The target was a DUF3077 domain-containing protein from Pseudomonas.

Target sequence: MTKDEMKARLNDAIQATLESQRGGPFPARQISYSVAIGMAAAMQLCELVESEEYAQIIQRITASIEHDFAKAAEPRS

Starting minibinder sequence: MFSLDPALEEANREFAREPAEVQDEIERRVGADGSPSPRQKTLKVIQEQGELYARVLLRVIARRLAAA

The two are predicted to dock like this:
Amino acid sequence: MTKDEMKARLNDAIQATLESQRGGPFPARQISYSVAIGMAAAMQLCELVESEEYAQIIQRITASIEHDFAKAAEPRS
Amino acid sequence: MFSLDPALEEANREFAREPAEVQDEIERRVGADGSPSPRQKTLKVIQEQGELYARVLLRVIARRLAAA
Repeated sequence: MTKDEMKARLNDAIQATLESQRGGPFPARQISYSVAIGMAAAMQLCELVESEEYAQIIQRITASIEHDFAKAAEPRS
Repeated sequence: MFSLDPALEEANREFAREPAEVQDEIERRVGADGSPSPRQKTLKVIQEQGELYARVLLRVIARRLAAA
């Protein structure tokens, strides 16, 4: 498995992880966010991405977390 | 032949068995850094749990690469 293939597979896994608990209870979504961040960190530690790309991936995951927080703050759903 | 999918499945199982004392230590450390808002505290916990997952996943990958 090449570095490019591993990078692509981890990107797919991050997306699948974020999607897997969409609409589920918050504890499950929190775990999914942690796993997605961990996958991104593993990409950086294996040198599959440079620091700038790593920051962009983390920013995307963090934006999803902040969106979830905004939904949780709504008075009624 | 090395495949990433089984490594991810194994890492997910190992991460799910995270000891309660590790969880308590993360919460203690996050609280000791000051008085963060509940939202910022939760984000920090998520980030620290992500670092733990990364270590688990890298350990699993290394083990499977050595066996391949």

All structures and effects on binding reported here were computed, not measured.

Trial 1 combined M1S, at the binder's N-terminus, with Q49M, in helix 3. The variant was predicted to bind better than the starting design. Position 1 made no stable target contact in either form, and Met49, like Gln49, only grazed target Ser34, so the contacts did not explain the gain. Both edits were kept, and the variant became the reference, the running best on which further edits were made.

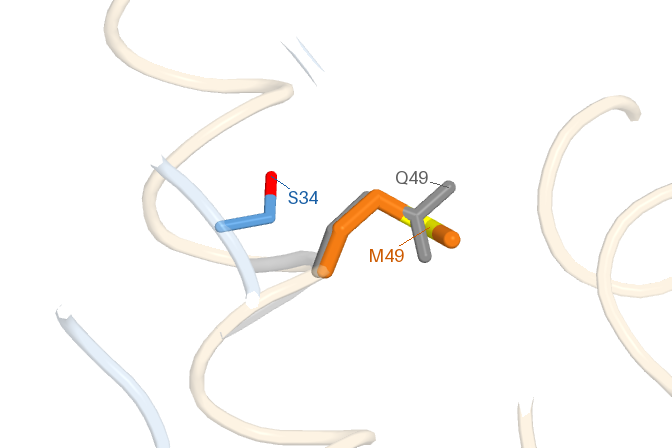
Q49M beside target Ser34, with the old side chain in gray, the new one in orange and the target residue in blue. These views use one predicted model apiece and draw its polar contacts as dashes; the discussion ignores those that don't recur across predictions.

In trial 2, with N12D in helix 1, predicted binding was about the same as for the reference. Asn12 and the similarly sized Asp12 both just brushed target Val35, and this marginal contact apparently tolerated the charge. The edit was not kept.

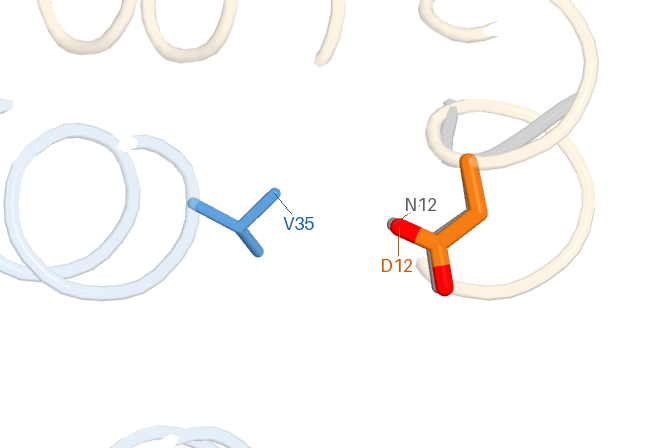
N12D beside target Val35.

Trial 3 paired Q40E with A54R, both in helix 3, and showed essentially unchanged computed binding. Position 40 stayed off the interface. Ala54 had rested against target Gly38, whereas Arg54 also reached Ala41, Ala42 and Leu45. Elsewhere, binder Arg39 gained a salt bridge to target Glu66 and binder Leu43 met Phe69, while binder Ile46 lost its packing against Ser34. The added contacts brought no net benefit, and neither edit was retained.

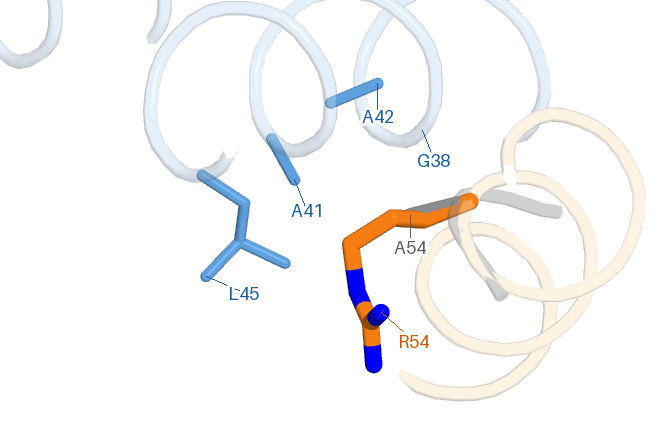
A54R with target Gly38, Ala41, Ala42 and Leu45.

In trial 4, L58E in helix 3 was predicted to leave the binder about as able to bind as the reference. Leu58 had lain against target Ala42 and Leu45, and Glu58 kept only Leu45. Its neighbors may have compensated, as binder Leu57 settled against target Met39 and Ala42, and binder Ile61 against Cys46. The reference kept Leu58.

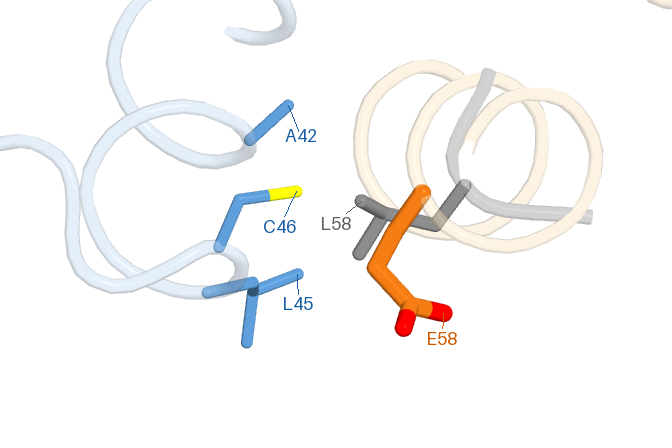
L58E with target Ala42, Leu45 and Cys46.

The trial 5 variant, with S1D at the N-terminus and N12E in helix 1, was expected to bind worse than the reference. Position 1 still had no lasting target contact, and Glu12 lost the faint one between Asn12 and target Val35. So small a change did not clearly account for the decline, and both edits were dropped.

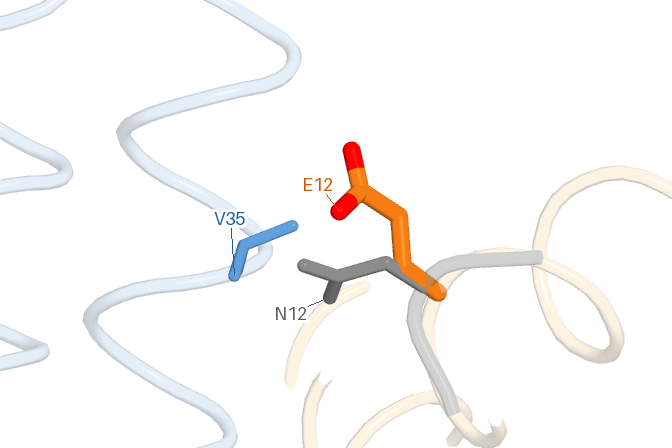
N12E near target Val35.

In trial 6, with Y53V in helix 3, modelled binding was weaker than for the reference. Tyr53 had covered target Val35, Gly38 and Met39, but Val53 did not reach Met39. The binder also shifted: its Phe2 and Leu4 left target Met1, and Leu4 left Arg9, while its Asp5, Pro19 and Gln23 gained packing against target Arg9, Ile31 and Gln30, respectively. A broad ring probably suited the shallow surface around Gly38 better than a short, branched side chain. The edit was discarded.

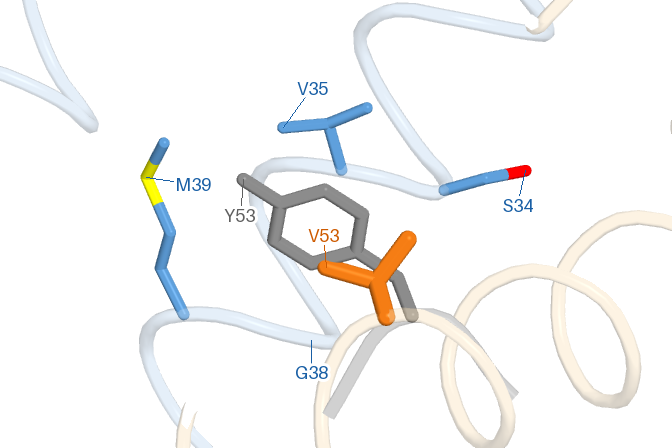
Y53V with target Ser34, Val35, Gly38 and Met39.

Trial 7 tested Q40E alone and showed predicted binding comparable to the reference. Neither Gln40 nor Glu40 engaged the target steadily, and the edit was not kept. Taken with trial 3, this suggested that A54R had also been roughly neutral.

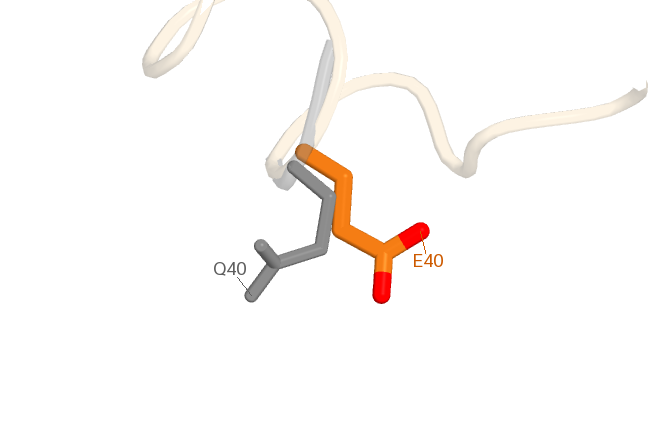
Q40E, with no target residue near enough to be drawn.

In trial 8, M49F and Y53Q in helix 3 were predicted to leave the binder far less able to bind than the reference. The complex could not be modelled reliably, so the new contacts were unknown. Polar glutamine may have been a poor substitute for the ring over target Val35, Gly38 and Met39, but a bulky phenylalanine near target Ser34 could also have contributed. Both edits were rejected.

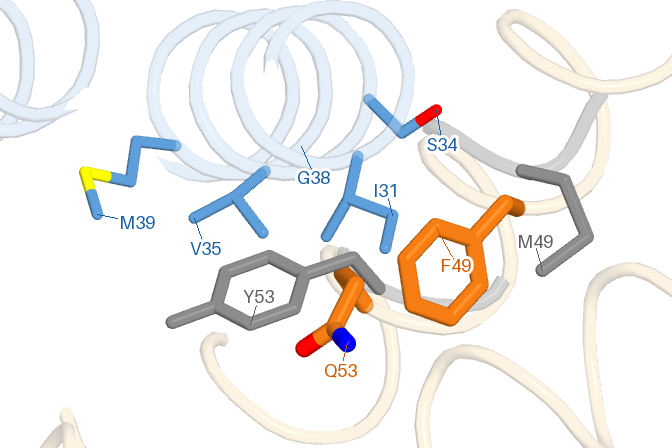
Y53Q and M49F with target Ile31, Ser34, Val35, Gly38 and Met39.

The trial 9 variant, carrying L57H and L58P in helix 3, was expected to bind far worse than the reference. Leu57 had lightly touched target Leu10 and Ala42, and Leu58 had packed against Ala42 and Leu45, but the variant's placement was too uncertain to assign contacts. Proline, which lacks a backbone amide hydrogen, plausibly disrupted the helix, although its effect could not be separated from that of histidine. Neither edit was kept.

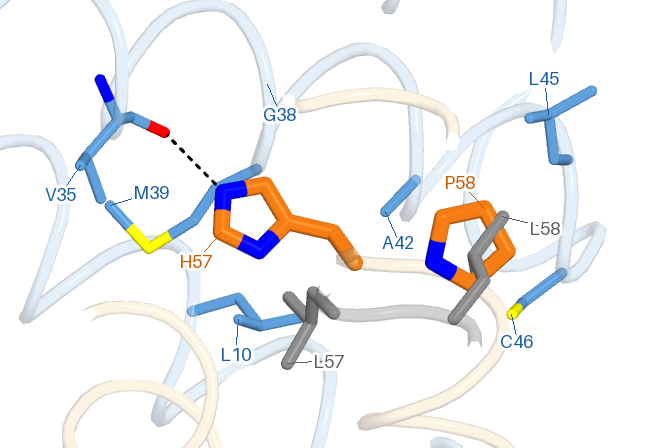
L57H and L58P with target residues including Leu10, Met39, Ala42 and Leu45.

In trial 10, with P36L in a binder loop, computed binding was stronger than for the reference. Neither Pro36 nor Leu36 held a target contact, but binder Leu57 now packed against target Ala42. Removing proline's backbone constraint may have let helix 3 settle differently, an indirect effect that the contacts did not establish. The variant became the reference.

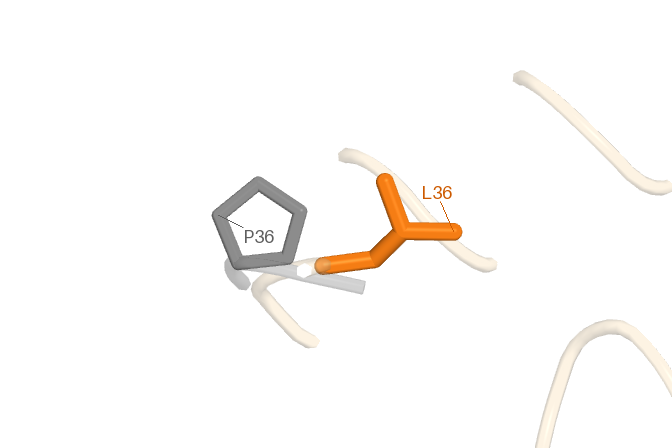
P36L, with no target residue within drawing range.

Trial 11 combined R39E and L65M, toward opposite ends of helix 3, and showed better predicted binding than the reference. Glu39 lay against target Phe69, as Arg39 had, presumably through the hydrocarbon stretch that both side chains share. Met65 made a glancing contact with target Met6, where Leu65 had no stable partner. These modest differences singled out neither edit, and both entered the reference.

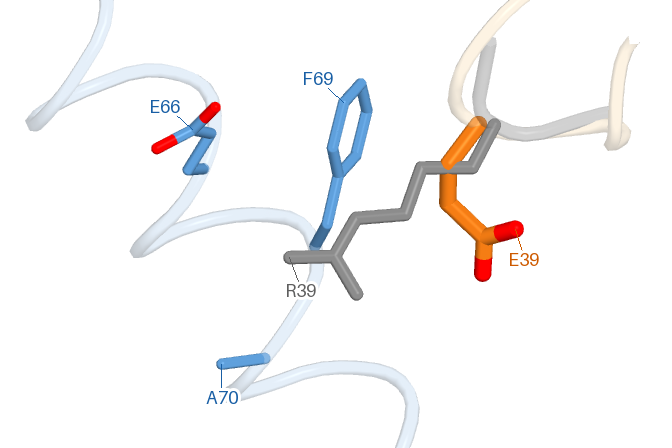
R39E with target Glu66, Phe69 and Ala70.

In trial 12, D5E in helix 1 and Y53I in helix 3 were predicted to leave the binder much less able to bind than the reference. Glu5 preserved the salt bridge from Asp5 to target Arg9. Ile53 kept target Val35 and Gly38 but traded Met39 for Ser34, while binder Leu8 met Met39 and binder Phe15 lost Val35. The resemblance to Y53V made the missing ring a plausible cause, though D5E was not tested alone. Both edits were dropped.

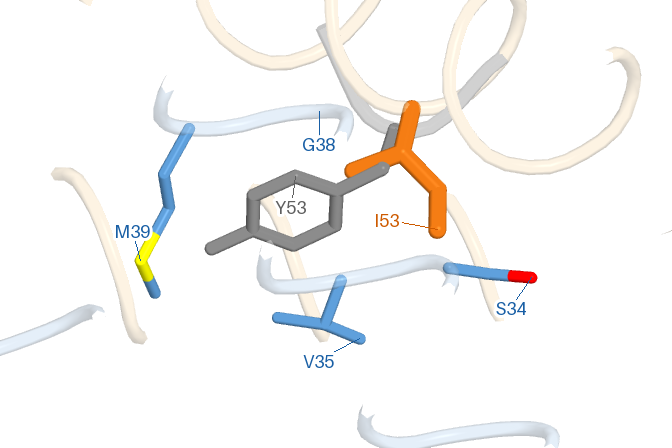
Y53I with target Ser34, Val35, Gly38 and Met39.

The trial 13 variant, L4F in helix 1, was expected to bind worse than the reference. Phe4 contacted target Met1, Arg9 and Leu10, just as Leu4 had, but binder Phe2 lost its hold on Met1. The larger, more rigid ring may have crowded a site that leucine already filled. Leu4 was retained.

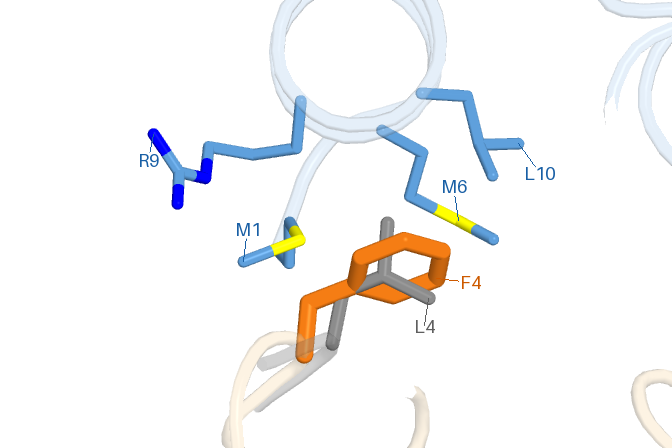
L4F with target Met1, Met6, Arg9 and Leu10.

In trial 14, with M49E and A54G in helix 3, modelled binding was weaker than for the reference. Position 49 still only skimmed target Ser34. Ala54 had sat against target Gly38, whereas Gly54 made only faint contact with Gly38 and Ala42. Binder Phe15, Tyr53 and Leu58 also lost target Val35, Met39 and Ala42, respectively. Glycine's flexibility and missing methyl group may have loosened this region, but the new charge at position 49 could have mattered too. Neither edit was carried forward.

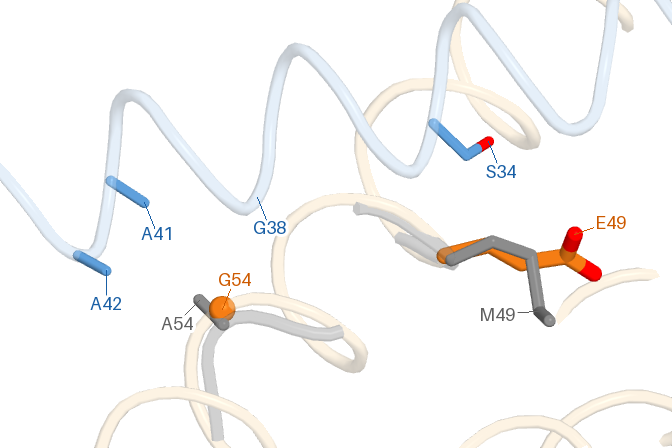
A54G and M49E with target Ser34, Gly38, Ala41 and Ala42.

Trial 15, L58R in helix 3, showed computed binding about level with the reference. Arg58 kept target Leu45 and gave up Ala42, while binder Ala54 gained Ala41 and Ala42, and binder Ile61 reached Met6. As with L58E, a long charged side chain appeared acceptable when neighboring residues took up the packing. The reference was unchanged.

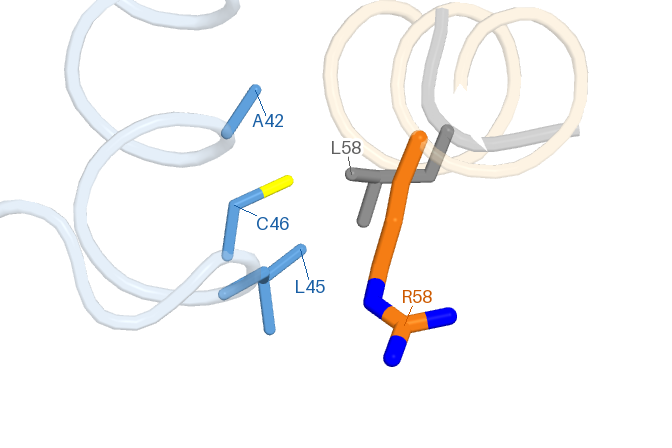
L58R with target Ala42, Leu45 and Cys46.

In trial 16, G50A and L57F in helix 3 were predicted to leave the binder far less able to bind than the reference. Gly50 had grazed target Ser34, Ile37 and Gly38, and Ala50 pressed against the first two. Leu57 had covered target Met39 and Ala42, whereas Phe57 lay over Val35, Gly38 and Met39. The binder moved, bringing its Tyr53 onto target Ser34 and its Ile61 onto Leu10 and Ala42, but its Phe2 and Leu4 lost Met1, and Leu4 lost Arg9. Extra bulk at either edited site may have prevented the helices from seating as before. Both edits were rejected.

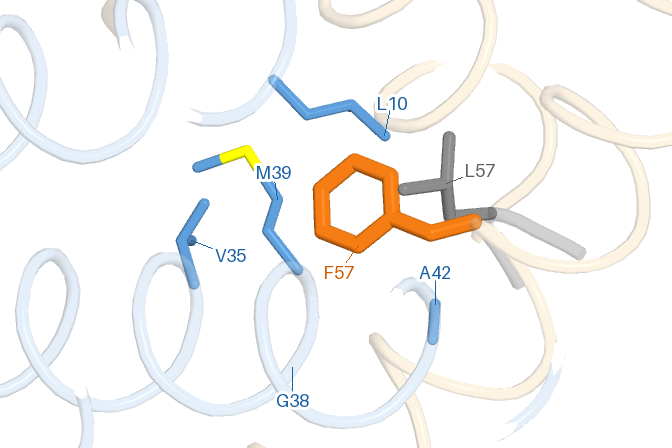
L57F with target Leu10, Val35, Gly38, Met39 and Ala42.

The best-ranked design was the trial 11 variant, carrying M1S, P36L, R39E, Q49M and L65M. It was predicted to bind far better than the starting design, with a confidently modelled interface.

Final sequence: SFSLDPALEEANREFAREPAEVQDEIERRVGADGSLSPEQKTLKVIQEMGELYARVLLRVIARRMAAA

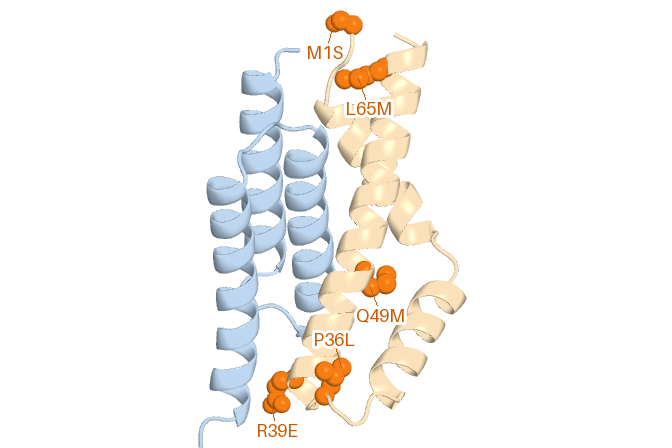
The final complex, with the target in pale blue, the binder in pale orange and side chains that differ from the start as orange spheres.

Overall, the predictions favored a largely nonpolar face on binder helix 3. At its center, aromatic Tyr53 covered target Val35, Gly38 and Met39, flanked by small residues at positions 50 and 54, Leu57 on target Met39 and Ala42, and Phe15 from helix 1 on Val35. Binder Thr42, Leu43 and Ile46, which were never varied, covered a patch including target Phe26, Tyr33, Ile65 and Phe69, and the Ile46 backbone hydrogen-bonded to Ser34. Near the binder's N-terminus, Phe2 and Leu4 met the target's N-terminal region, with leucine preferred to phenylalanine at position 4, and acidic Asp5 paired with target Arg9.

The predictions tolerated charge at binder positions 39, 40 and 58, and arginine at 54. They disfavored every variant lacking Tyr53, as well as the paired edits that brought proline to 58, glycine to 54, added bulk to 50 and 57, or acidic residues to both 1 and 12. The favored variants left the central contacts intact and changed residues at or beyond the edge of the interface.